User: The target is a PadR-family DNA-binding transcriptional regulator from Eubacteriales: MEAKLVTEMSRGYLQLIVLELLDEPIHGYGLLKKLREIGYDSVEANTLYPLLCRFEKNDWAQSQWLLTEGQPQKQYKITETGSEIRRQLNYLWEQQCEIMKKVKGRLDD

The starting design is an 84-residue minibinder: GSSLDAKLRRLLRAARKLESREDRAIALRIIRRMREVAAAGDGDRPLTARIVVEVLNEYKDEIDPAMLAIFDAFAADDDDDDDD

In silico complex, binder last:
Amino acid sequence: MEAKLVTEMSRGYLQLIVLELLDEPIHGYGLLKKLREIGYDSVEANTLYPLLCRFEKNDWAQSQWLLTEGQPQKQYKITETGSEIRRQLNYLWEQQCEIMKKVKGRLDD
Amino acid sequence: GSSLDAKLRRLLRAARKLESREDRAIALRIIRRMREVAAAGDGDRPLTARIVVEVLNEYKDEIDPAMLAIFDAFAADDDDDDDD
């Protein structure tokens, strides 16, 4: 799978992808690492951190600095509000998948 | 080395490079608070990861994305020990 092409095709849904990754507590570097593993090689701190701050401002995620293996880490996890937004974004994603099927003529009338 | 001064100097340098005047002031205040907490406990106690966590949590609502980038990088395990 070509990572740059996956990233460009998924650019409009980066919020949903990050909310899915916040099911378990995770720090910013861990998020960058997971994004790279799934093909978002071009997402950097200057894109991710503003998104995470916006999530916190909207109460979609919450965070705390913690000691993890002796190192300070700011860990994020999804809130109940964020989970509801994620559900809505998943619904919108399914709608986009259906639209693409119609464009390709894959839906029989 | 064992000196926190080198780490604090790197953090201070990064904070002074922040483009926003308000960001610079807030970041410098956070760093000063870390020194104050370290000094208030045991006069010989160095700045520790625990103090960094405590102070960063104290100020977490004031840290915007640009500041977060420098504090997250500072908190990362850095092999480079730059004592000048």

Where do they meet?

Advisor: All structures and outcomes here are computed predictions, unverified by measurement. On the binder's third helix, A49, V52, V53, L56 and N57 cover a target strand surface around W65, L66, L67 and P72. Binder N57 and loop residue K60 hydrogen-bond to the target backbone at W65 and S63, respectively. The binder's fourth helix lies against the target's helical Y49, P50 and C53, and also reaches target W65 and P72.

User: Does the R45→G variant gain or lose affinity compared with the starting design?

Advisor: Neither; predicted affinity is conserved, and the start remains the running best. Neither residue at this binder loop position holds a target contact. Binder A76 newly meets target Y29, without evident benefit.

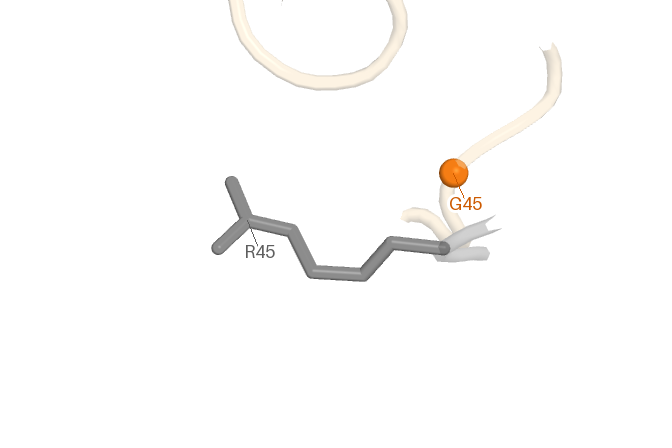
R45→G, with no target residue near enough to draw; close-ups show old side chains in gray, new ones in orange and target residues in blue. The close-ups each come from a single predicted structure, whose polar contacts are dashed; some don't hold up in repeat predictions, and the text doesn't count them.

User: Would P65→T make the binder better?

Advisor: Probably not; it looks worse and is dropped. In the fourth helix, proline rests against target Y49, P50 and C53. Threonine loses C53, suggesting that the rigid ring fits this patch better. New contacts from binder R50 to target L67 and binder L68 to target K74 do not compensate.

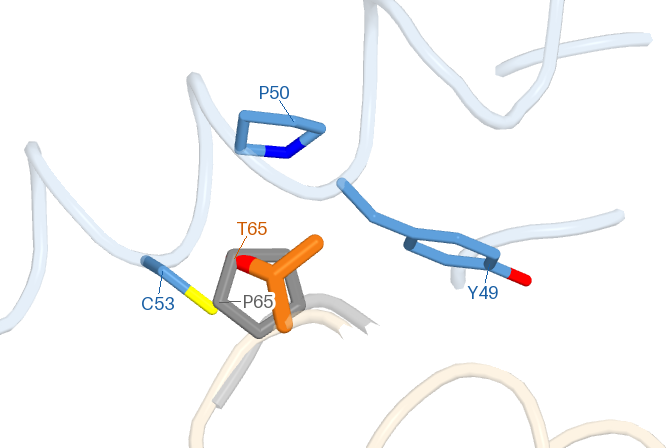
P65→T beside target Y49, P50 and C53.

User: Does D64→N push affinity up or down?

Advisor: Neither direction, the predictions suggest, so D64 stays. Both loop residues only graze target C53, and the charge seems unimportant. Binder A75 loses touch with target P72 at no apparent cost.

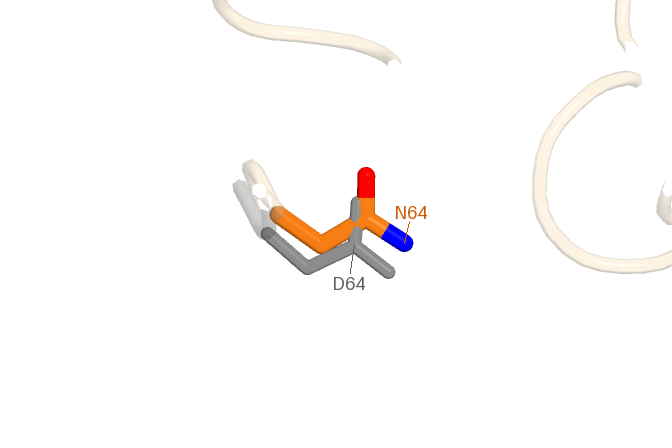
D64→N, with no target residue close enough to show.

User: What does V53→I do to affinity?

Advisor: It lowers predicted affinity, so valine stays. Both residues sit in the third helix against target W65, L66, L67 and P72. The contacts don't explain the loss, though the extra carbon may crowd a snug fit.

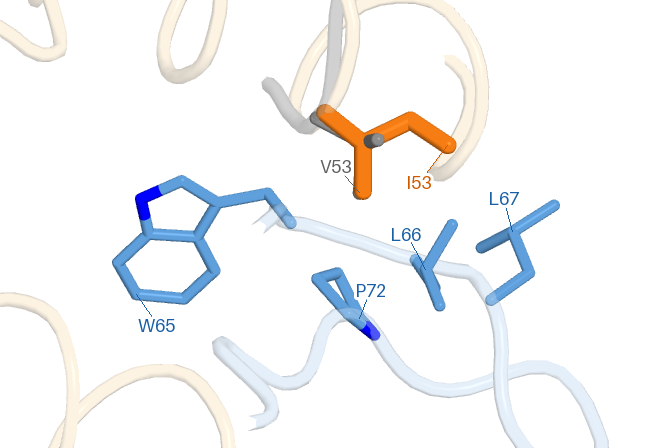
V53→I among target W65, L66, L67 and P72.

User: Explain whether A75→N gains or loses affinity against the running best.

Advisor: Neither; modelled affinity is conserved, and the edit is left behind. This fourth-helix alanine touches target P72, whereas asparagine hydrogen-bonds to that residue's backbone and meets target Q73. Binder A76 also reaches target Y29. The new bond may only repay the cost of stripping water from the amide.

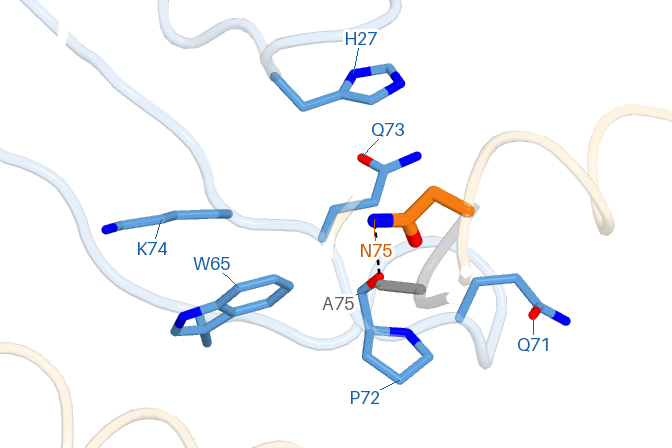
A75→N near target W65, P72 and Q73, with the old binder laid onto the new pose.

User: Would K60→T improve the binder?

Advisor: Probably not; it looks unchanged, so the running best stands. The loop gives up its hydrogen bond to the target S63 backbone, while binder A76 meets target Y29. That bond seems dispensable, or its loss is offset.

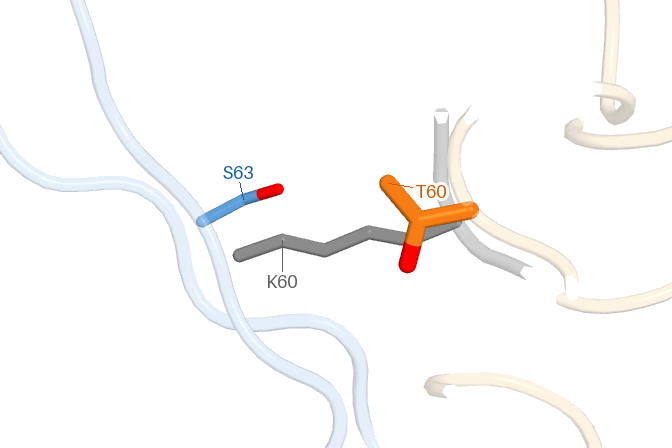
K60→T beside target S63.

User: In your opinion, does D64→S move affinity up or down?

Advisor: Neither way, as computed, and it is not kept. Serine loses aspartate's faint touch on target C53, again suggesting that this loop side chain contributes little.

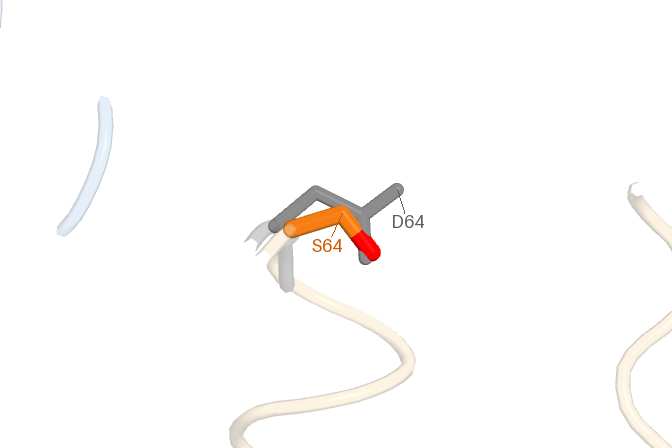
D64→S, with no target residue within drawing range.

User: What does L56→V + F71→Y do to affinity?

Advisor: It lowers predicted affinity sharply and is discarded. Binder L56 and F71, on the third and fourth helices, both press against target W65. The variant cannot be placed reliably, so its contacts are unknown. Shorter valine may leave a gap, or tyrosine may bury an unpaired hydroxyl, but neither edit can be blamed alone.

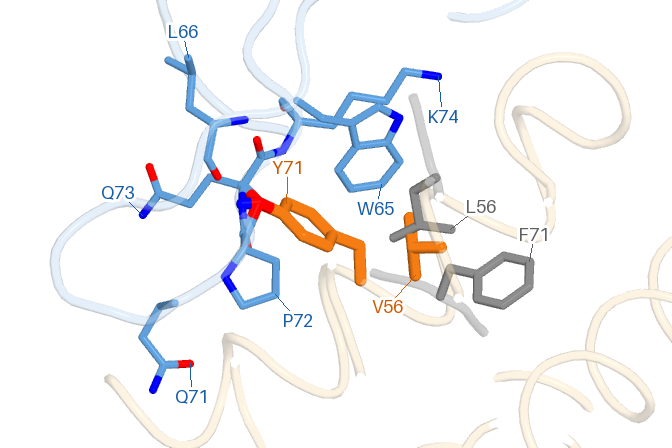
L56→V + F71→Y near target W65, P72 and K74.

User: Does I63→A gain or lose affinity against the running best?

Advisor: It loses predicted affinity and is set aside. This loop isoleucine just brushes target C53, and alanine makes no lasting contact. So small a change hardly explains the loss; perhaps a larger side chain supports the loop.

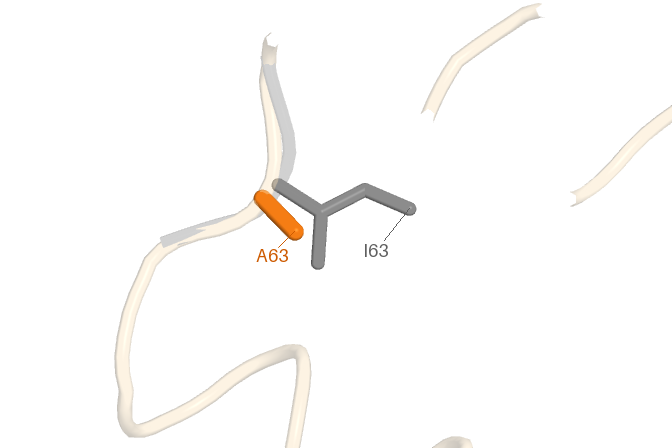
I63→A, with no target residue near enough to appear.

User: Would A69→M make the binder better?

Advisor: Probably, yes, and this candidate becomes the running best. Alanine in the fourth helix touches only target Y49, while methionine also reaches target A45 and N46. Its long, flexible, nonpolar side chain plausibly covers more of the target's helix, although binder P65 loses contact with target Y49.

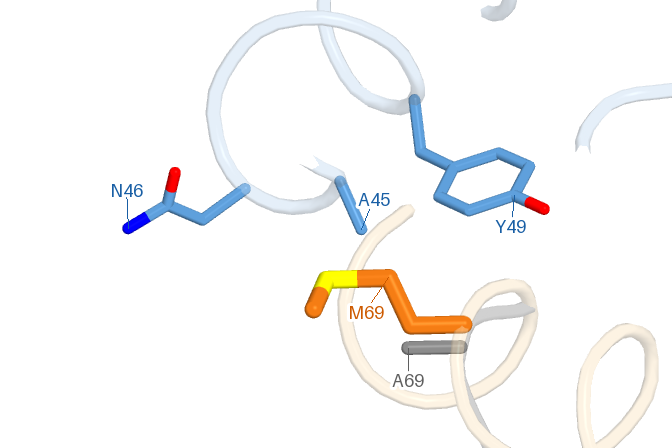
A69→M beside target A45, N46 and Y49.

User: Does I63→Q push affinity up or down?

Advisor: Up, in the predictions, so it joins A69→M in the running best. Isoleucine now has no stable target contact, whereas glutamine hydrogen-bonds to target W65. Binder P65 also regains target Y49. Glutamine seems to offer both the length alanine lacks and a useful polar tip.

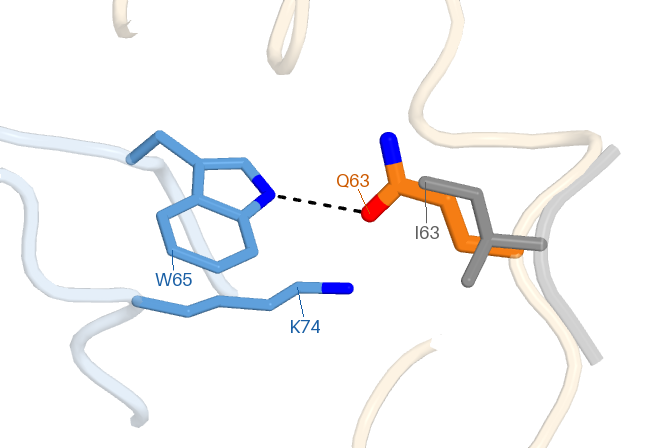
I63→Q beside target W65 and K74.

User: What does N57→S + F71→P do to affinity?

Advisor: It lowers predicted affinity greatly, and neither edit is kept. In the running best, binder N57 and F71 both lie against target W65, with N57 also bonding to its backbone. This candidate has no dependable modelled placement. Serine may be too short for that bond, and proline may distort the fourth helix, but their effects cannot be separated.

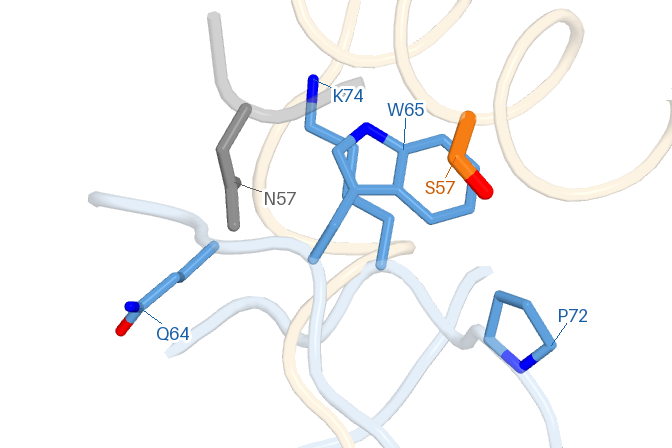
N57→S near target Q64, W65, P72 and K74, with the variant laid onto the earlier design's pose.

User: Does K60→Q + F71→L gain or lose affinity against the running best?

Advisor: It gains predicted affinity, and both edits carry forward. Glutamine keeps the loop's bond to the target S63 backbone, and leucine keeps the contact with target W65. Binder Q63 adds a hydrogen bond to target K74, binder D72 meets target Y29, and binder A75 meets target W65. Smaller leucine may let the helix settle, or removing lysine's charge may ease repulsion near target K74; the credit belongs to the pair.

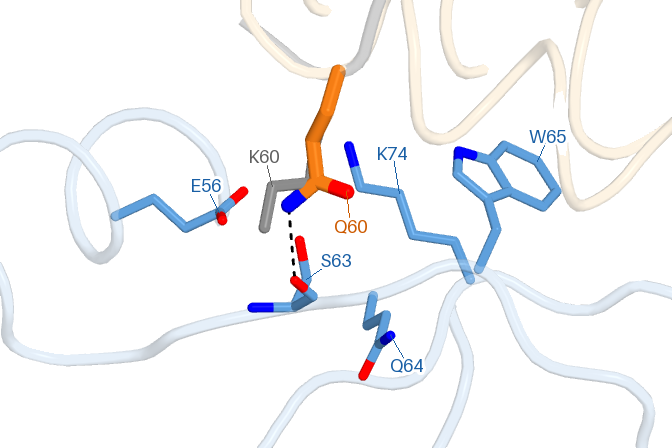
K60→Q near target E56, S63, W65 and K74.

User: Would E54→R make the binder better?

Advisor: Probably not; it looks unchanged, so glutamate stays. Neither residue at this third-helix position maintains contact with the target, which may be why reversing the charge matters so little.

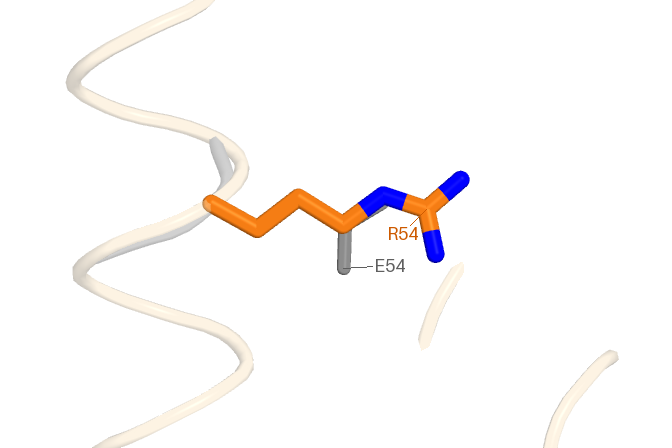
E54→R, with no target residue close enough to draw.

User: Does A49→P + A76→R push affinity up or down?

Advisor: Neither direction, as modelled, and the pair is not adopted. Proline in the third helix touches target P72 just as alanine does. In the fourth helix, arginine trades alanine's backbone hydrogen bond to target Q71 for contact with target Y29, which binder D72 loses. These changes may cancel out.

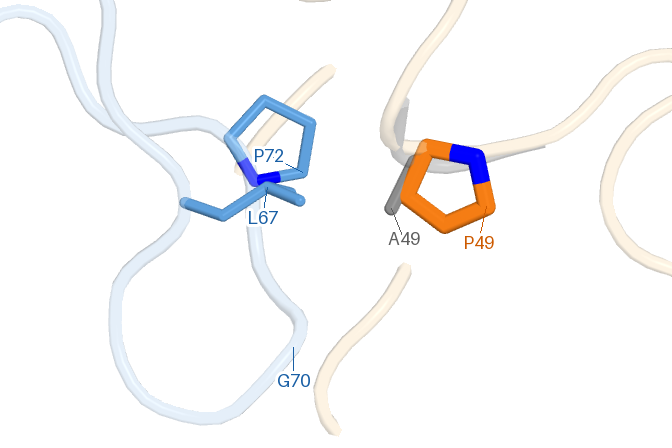
A49→P, one edit of the pair, beside target L67, G70 and P72.

User: What does A49→P alone do to affinity?

Advisor: Nothing meaningful; predicted affinity holds steady, and alanine stays. The contact with target P72 persists, so either small nonpolar residue seems to suit. Binder D72 again loses target Y29, at no evident cost.

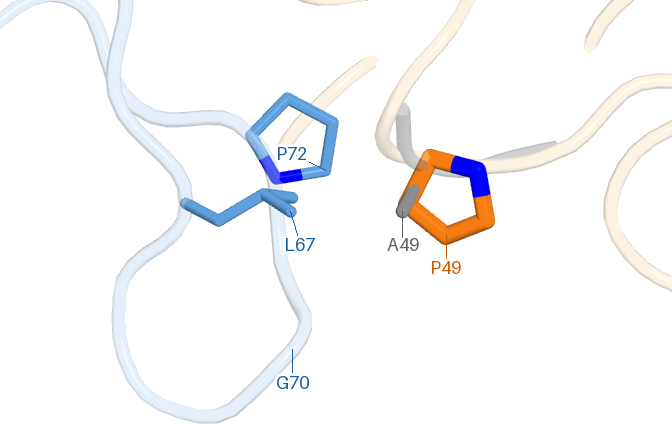
A49→P beside target L67, G70 and P72.

User: Which design is best overall?

Advisor: The one carrying K60→Q + I63→Q + A69→M + F71→L is predicted to be far better than the start, with a confidently modelled interface: GSSLDAKLRRLLRAARKLESREDRAIALRIIRRMREVAAAGDGDRPLTARIVVEVLNEYQDEQDPAMLMILDAFAADDDDDDDD

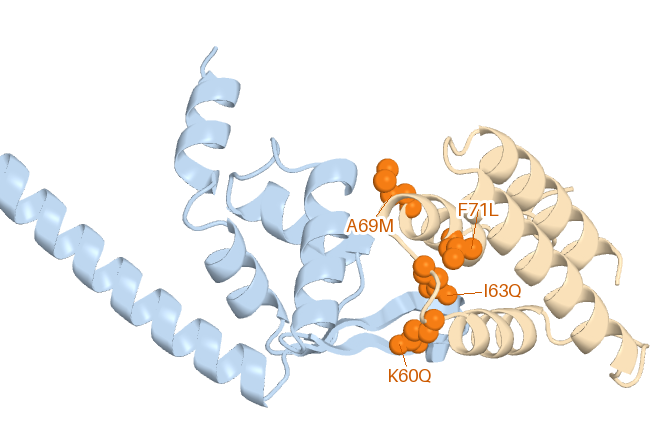
The whole final complex, target in pale blue and binder in pale orange, with side chains that differ from the start as orange spheres.

User: What does this target want from a binder?

Advisor: The predictions favor closely fitted nonpolar side chains around target W65 and P72, supplied by binder A49, V52, V53, L56, L71 and A75. Around target Y49, they favor binder P65 and L68, with a long nonpolar side chain such as methionine at binder position 69.

Hydrogen bonds border these patches. Binder N57 and Q60 reach the target backbone, binder Q63 reaches target W65 and K74, and binder D72 reaches target Y49. Glutamine at binder position 63 is favored as a single edit, while binder Q60 and L71 are supported only together.

The predictions disfavor isoleucine at binder position 53, alanine at 63 and threonine at 65. They weigh most heavily against L56→V + F71→Y and N57→S + F71→P, both of which alter the residues surrounding target W65.